Interviewer: The target is a NUDIX domain-containing protein from Actinomycetes.

Target sequence: MMPEGERHVVVAAALVDHRGVLLCHRRPDRRWYPDVWDLPGGHVNPDETARAAVDRECREELGVRLLDATGVPVSTGDPLVELTLFTVRAWVGVPANSAPEEHDRIAWFTRADLDTARLASDRYRPLLAEAMEPTR

Starting nanobody, numbered sequentially along the chain: DVQLVESGGGVVQPGGSLRLSCVASGYSVSELLMGWYRQAPGKEREKVAHIFWDGRTLYADSAKGRFTISRDESKNTVYLQMNSLRPEDTAAYYCRAFTLHQLQLYWGQGTLVTVSS

Predicted complex (target, then binder):
């Protein structure tokens, strides 16, 4: 097992309600990996927790304050990278594209919409489907 | 897609130096987790060095103090400077990249390093 300081920790958020899951579209004019749907998220800073990081990223990218967040670890295929996917079912504010330099729009995707969406990673499909299931 | 092309391998005497290069395409090296691995004949592939998105580096014990990983964003290239080479450093050296957005690993084809008298 690697020491904590020898890993990168990243977070992503799946905001879910009756409309589906909220995704952000990467701008078509970006130099690399443009024109795909991605989750809000980013790197965890050295002095913050994963929960604090996802709160910050959602505030910056969507303009919302999270009221809950349930994190699960996601296998990235690289032991140097720790990814936590947070499922969020309650927030304050109306999600908006608050990071126009990164994304040109946001949209809600139903489970069916995900089957044909151009996602940043195809690994997201089963993870989002699971996140969109009602809690037990 | 990410493509990785290594170069700089060759034959060198013990105590010598080599600099390996890995040119990336499809992504900026500043947005990739890049690293060097090696595989000697009859052995498993092993980690040598990594450079993270924020520039932090990580070395295997066998490489510390002798090898330095670095990157040059203007050439979209990651380097491995190898000094004080030993016969046990003889191996095929592979460049490896991980992309956060795709959650995907990519490998180069490798470059051969032979350390012998």
């Amino acid at each position: 097992m690697m020491p904590e300081g020898e890993r990168h920790v990243v977070v992503a958020a799946a905001l879910v309600d009756h409309r589906g899951v909220l995704l952000c579209h990467r701008r078509p004019d970006r130099r690399w990996y443009p024109d795909v749907w991605d989750l809000p998220g980013g790197h965890v800073n050295p002095d913050e927790t994963a929960r604090a990081a996802v709160d910050r990223e959602c505030r910056e990218e969507l303009g919302v304050r999270l009221l809950d967040a349930t994190g699960v670890p996601v296998s990235t295929g690289d032991p140097l990278v720790e990814l936590t996917l947070f499922t969020v079912r309650a927030w304050v504010g109306v999600p908006a594209n608050s990071a126009p330099e990164e994304h040109d729009r946001i949209a809600w995707f139903t489970r069916a919409d995900l089957d044909t969406a151009r996602l940043a990673s195809d690994r997201y499909r089963p993870l989002l489907a699971e996140a969109m299931e009602p809690t037990r | 897609d990410v493509q990785l092309v290594e170069s700089g391998g060759g034959v060198v005497q013990p105590g010598g130096s080599l600099r390996l290069s890995c040119v990336a395409s499809g992504y900026s090296v500043s947005e990739l987790l890049m690293g060097w691995y090696r595989q000697a004949p009859g052995k498993e592939r092993e980690k040598v060095a990594h450079i993270f998105w924020d520039g932090r580096t990580l070395y295997a014990d066998s490489a510390k103090g002798r090898f330095t990983i670095s990157r040059d964003e203007s050439k979209n290239t990651v380097y491995l400077q190898m000094n004080s080479l030993r016969p046990e450093d003889t191996a095929a050296y592979y460049c490896r990249a991980f992309t956060l957005h795709q959650l995907q690993l990519y490998w180069g084809q490798g470059t051969l390093v032979t350390v012998s008298s």

Designer: All structures and binding effects here are predicted by computation, not measured.

Interviewer: The first step is F98V. In the binder's CDR3, F98 rests against target T76, D78 and V81. What happens?

Designer: The predicted effect is strongly negative. The binder no longer has a reliable placement, probably because valine is too short to span the patch the ring covers.

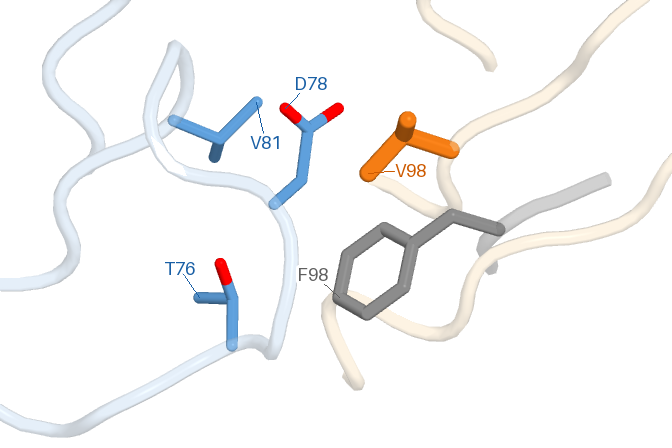
F98V beside target T76, D78 and V81, with the old side chain gray, the new one orange and target residues blue. These views use one predicted model apiece and draw its polar contacts as dashes; the text counts only contacts that most of the models share.

Interviewer: What about F98L, at the same patch?

Designer: It is a much poorer predicted binder, also with an uncertain pose. Leucine is longer than valine and still hydrophobic, so the broad, flat shape of phenylalanine seems to matter.

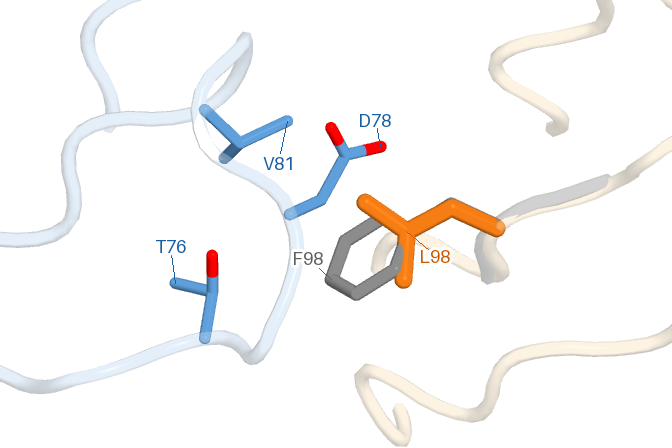
F98L laid onto the earlier design's pose, with target T76, D78 and V81.

Interviewer: In CDR1, binder L33 touches target L80. How does L33S fare?

Designer: The modelled interface deteriorates, and no dependable pose emerges. Small, polar serine likely cannot replace a hydrophobic contact between two leucines.

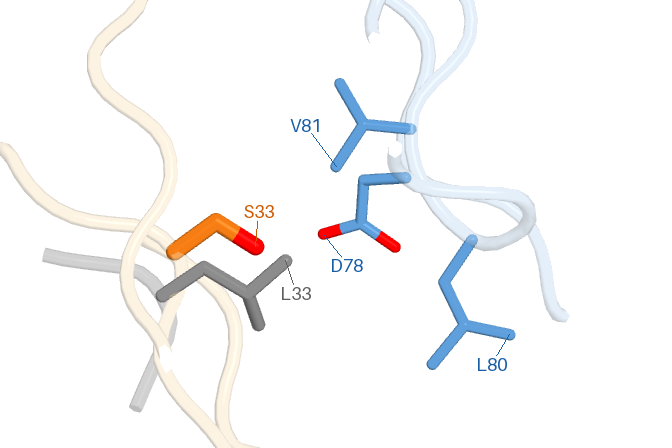
L33S near target D78, L80 and V81.

Interviewer: Next is Y27E, also in CDR1, where the tyrosine lies against target Y33.

Designer: That is expected to be a weaker binder, with its position unresolved. Glutamate puts a charge where two aromatic residues meet, which probably suits this surface poorly.

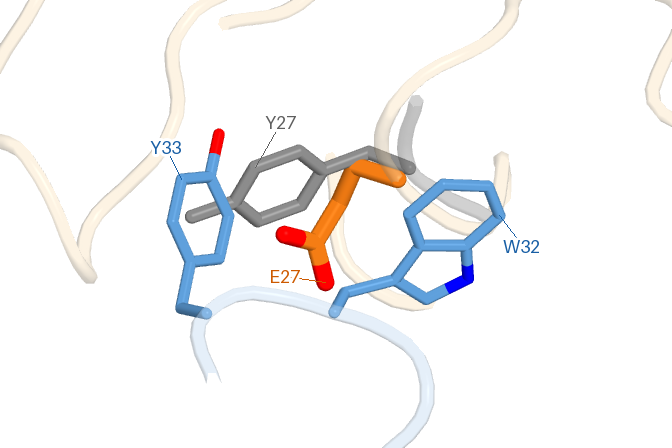
Y27E near target W32 and Y33.

Interviewer: And W53Q? This CDR2 tryptophan contacts target H8, H43 and V81.

Designer: The predicted effect is negative, and the docking becomes uncertain. Glutamine presumably lacks the wide surface needed to cover two histidines and a valine. The starting design remains the running best.

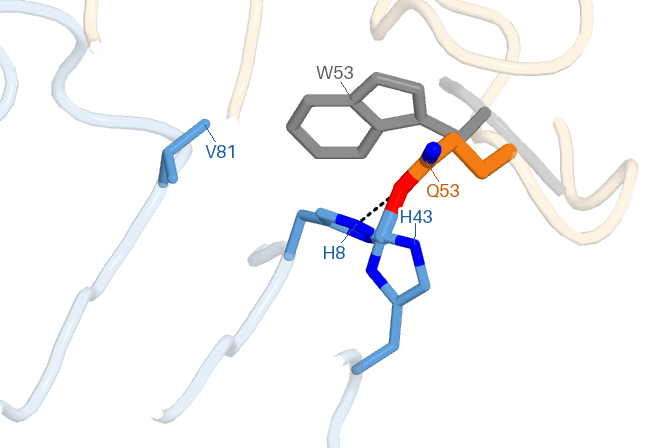
W53Q with target H8, H43 and V81.

Interviewer: L105I alters a CDR3 leucine that leans on target D78.

Designer: The modelled interface improves, making this the running best. Isoleucine only grazes target G77, but binder L103 gains contact with target T76. Branching nearer the backbone may help position the loop.

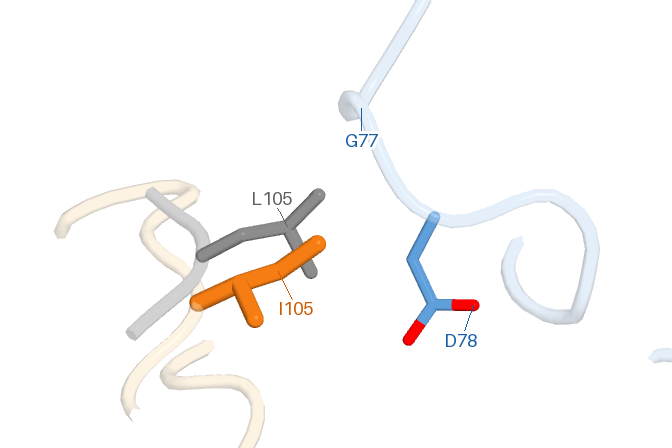
L105I beside target G77 and D78.

Interviewer: Then comes T99N, at a CDR3 residue with no consistent target contact.

Designer: This is a much better predicted binder, so the running best becomes L105I/T99N. Asparagine makes no consistent contact either, but binder Y27 now reaches target P34, and binder E31 meets target Y33. The benefit looks indirect, perhaps through loop shape.

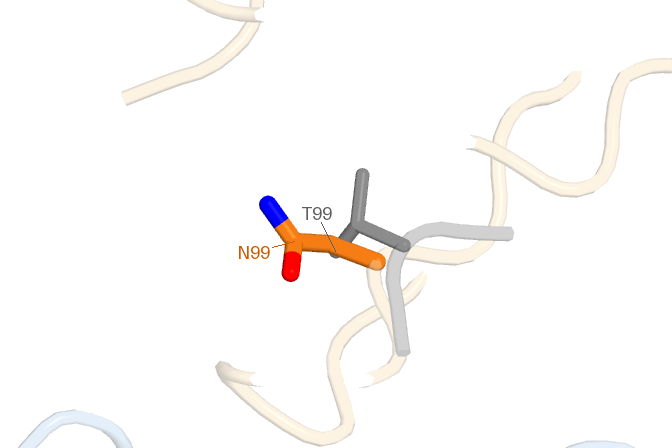
T99N, with no target residue close enough to draw.

Interviewer: Binder L58 in CDR2 sits against target E6. What does L58I do?

Designer: The predicted effect is neutral. Isoleucine keeps that contact and adds target L80, so an extra contact need not bring a gain. The running best keeps leucine.

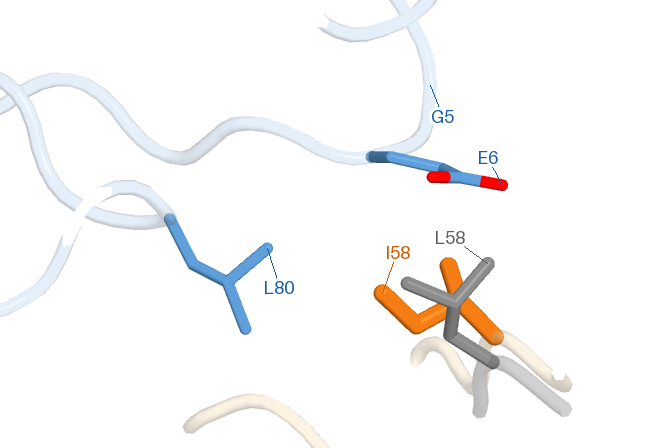
L58I with target G5, E6 and L80.

Interviewer: Consider L103F. This CDR3 leucine touches target T76, L83, S121, R123 and Y124, and its backbone hydrogen-bonds to R123.

Designer: It is expected to be a weaker binder. Phenylalanine keeps those neighbours but loses the hydrogen bond, while binder Y27 and E31 part from target P34 and Y33, respectively. The bulkier ring may shift how the binder sits.

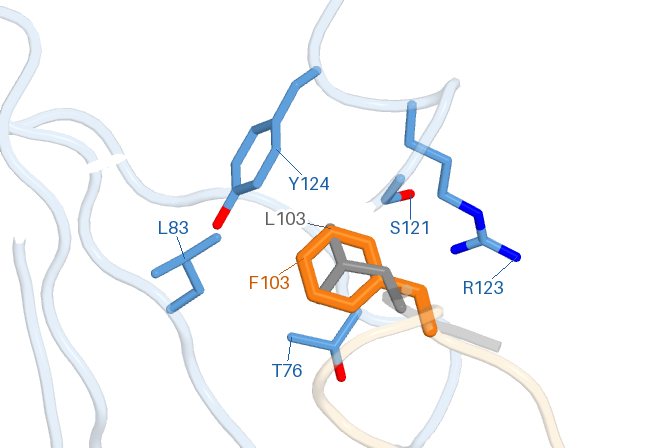
L103F among target T76, L83, S121, R123 and Y124.

Interviewer: At the start of CDR3, R96 forms a salt bridge with target D78. What follows from R96N?

Designer: The modelled interface deteriorates sharply, leaving no trustworthy pose. Asparagine is short and neutral, so it cannot supply the positive charge that likely anchors the binder at this aspartate.

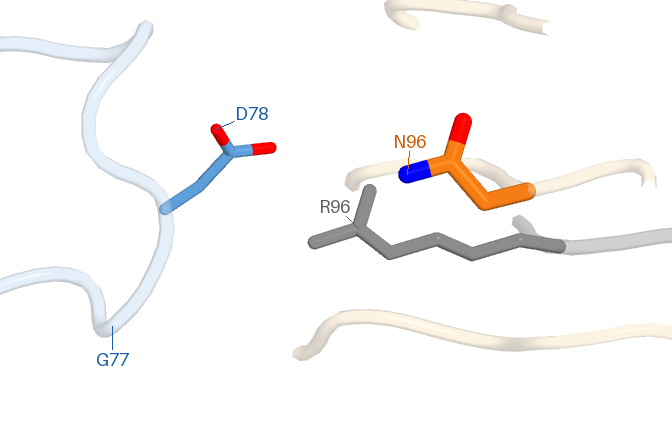
R96N near target G77 and D78.

Interviewer: L33T returns to the binder leucine that meets target L80.

Designer: The predicted effect is strongly negative, and the placement is unclear. Threonine has a methyl group that serine lacks, but both are short and polar. Together they suggest a need for leucine's hydrophobic reach.

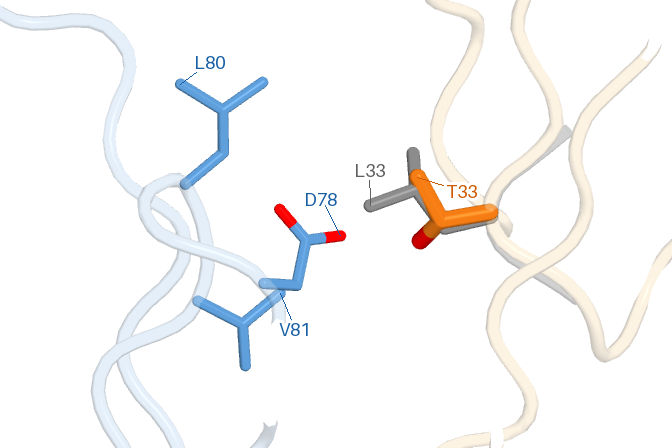
L33T near target D78, L80 and V81.

Interviewer: Now F98L is applied to L105I/T99N, where the ring still covers target T76, D78 and V81.

Designer: Again it is a far poorer predicted binder with no settled pose. The two retained mutations evidently do not compensate for losing the ring.

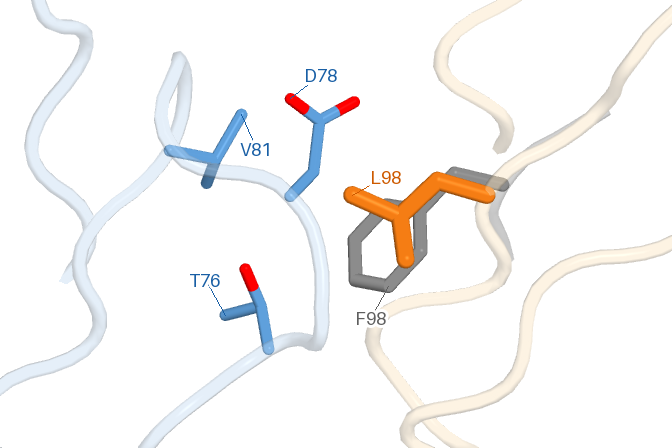
F98L with target T76, D78 and V81.

Interviewer: What about G26D? This CDR1 glycine just brushes target W32.

Designer: The modelled interface deteriorates greatly. Aspartate also only skims W32. Binder E31 gains a salt bridge with target R26 but loses target Y33, and binder Y27 loses target P34. Glycine may allow a backbone shape that supports those aromatic and proline contacts.

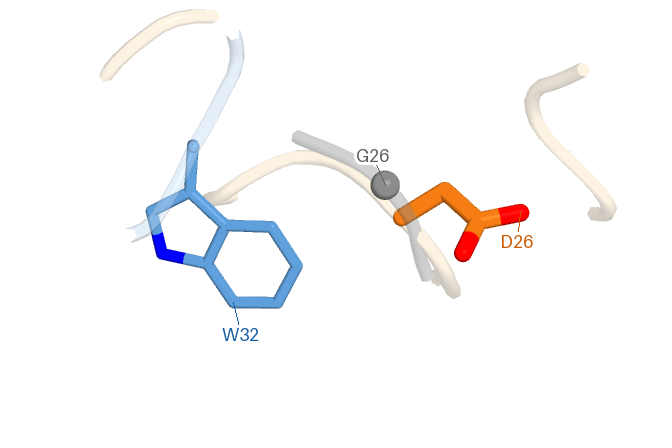
G26D beside target W32.

Interviewer: L103E changes the binder leucine surrounded by target T76, L83, S121, R123 and Y124.

Designer: Expect a much weaker binder, with no reliable pose predicted. Although R123 offers an opposite charge, placing a carboxylate against L83 and Y124 is probably costly. With the phenylalanine result, this suggests that both size and hydrophobicity matter.

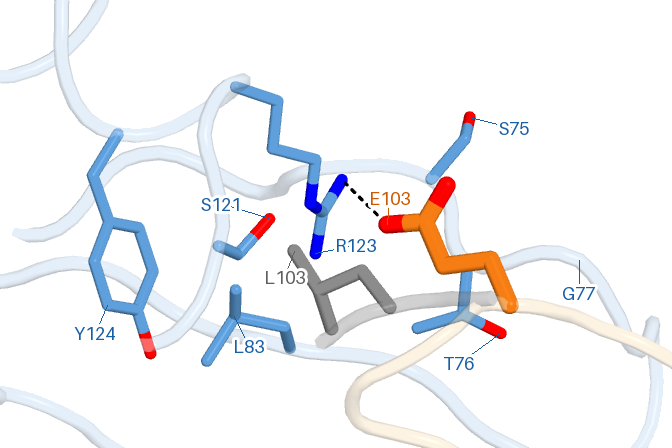
L103E among target S75, T76, G77, L83, S121, R123 and Y124.

Interviewer: Y27F removes the hydroxyl from the binder tyrosine, which now touches target Y33 and P34.

Designer: The predicted effect is large and negative. Phenylalanine keeps target Y33 but loses P34, and binder Q102 gains contact with Y33 as binder E31 loses it. Since glutamate also fares poorly, both ring and hydroxyl may be needed, though the contacts do not explain so large a drop.

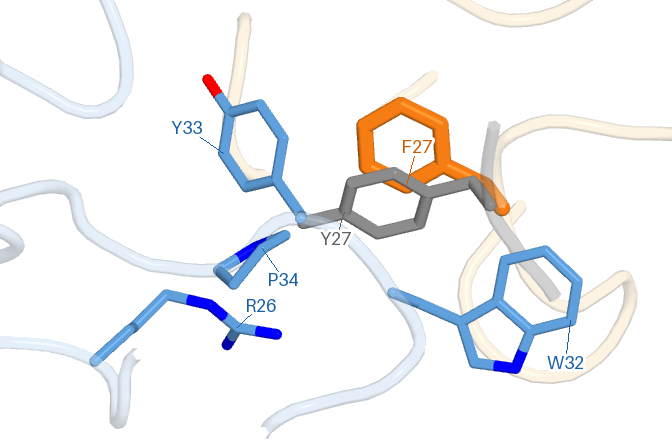
Y27F with target R26, W32, Y33 and P34.

Interviewer: How does R96K go, at the salt bridge to target D78?

Designer: It is a better predicted binder, and L105I/T99N/R96K becomes the running best. Lysine preserves the salt bridge. Its smaller charged group may fit more easily, but the contacts do not show why it is favored.

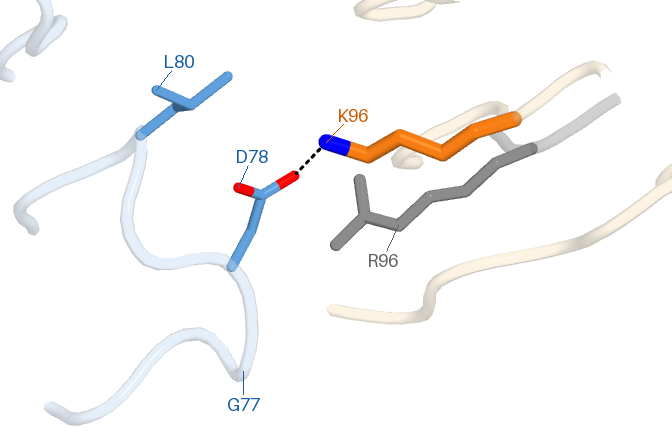
R96K with target G77, D78 and L80.

Interviewer: In that design, binder I105 rests on target D78. What does I105S do?

Designer: The modelled interface deteriorates. Serine makes only glancing contact with target G77 and D78. Binder Y27 loses target P34, and binder E31 loses its packing and hydrogen bond with target Y33, which binder Q102 now touches. Hydrophobic bulk at 105 may steady the whole arrangement.

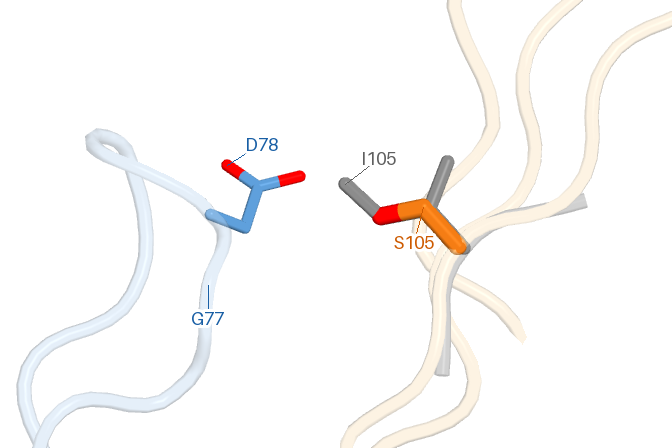
I105S near target G77 and D78.

Interviewer: And K96V, replacing the lysine paired with target D78?

Designer: That is expected to be a far weaker binder, and its pose is uncertain. Valine, like asparagine, is short and uncharged, which supports a need for a long, positive side chain here.

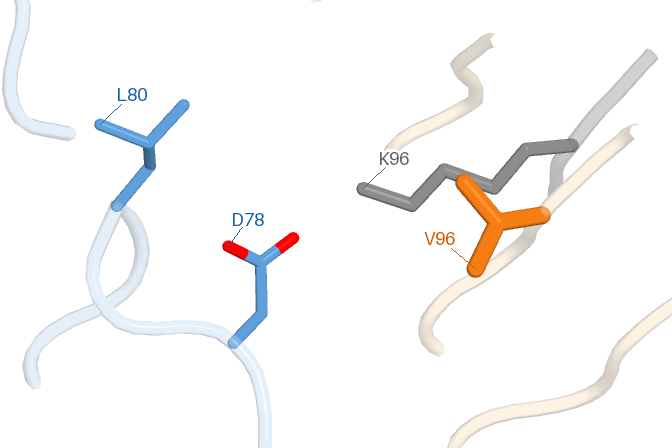
K96V near target D78 and L80.

Interviewer: Which design is best overall?

Designer: R96K/T99N/L105I is a far better predicted binder than the start, and its interface is modelled with confidence.

Final sequence: DVQLVESGGGVVQPGGSLRLSCVASGYSVSELLMGWYRQAPGKEREKVAHIFWDGRTLYADSAKGRFTISRDESKNTVYLQMNSLRPEDTAAYYCKAFNLHQLQIYWGQGTLVTVSS

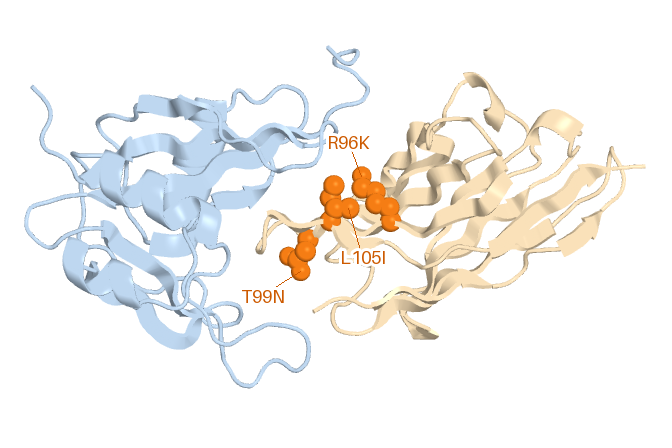
The whole final complex, with the target pale blue, the binder pale orange and side chains that differ from the start as orange spheres.

Interviewer: What does this target want from a binder?

Designer: The predictions favor a positive charge at binder position 96 facing target D78, with lysine ahead of arginine. They favor aromatic residues at three sites: F98 over target T76, D78 and V81; W53 against target H8, H43 and V81; and Y27 beside target W32, Y33 and P34. Leucine suits position 33, against target L80, and position 103, by target L83, R123 and Y124. Binder H101 also hydrogen-bonds to target R26 and D38, though no step tests its importance.

Around those contacts, the predictions favor G26, N99 and I105, probably for their influence on loop shape, while position 58 accepts leucine or isoleucine. They disfavor removing the charge at 96, shrinking the aromatic residues, dropping the hydroxyl of Y27, putting small polar residues at 33 or 105, enlarging 103, and placing acidic residues at 26, 27 or 103.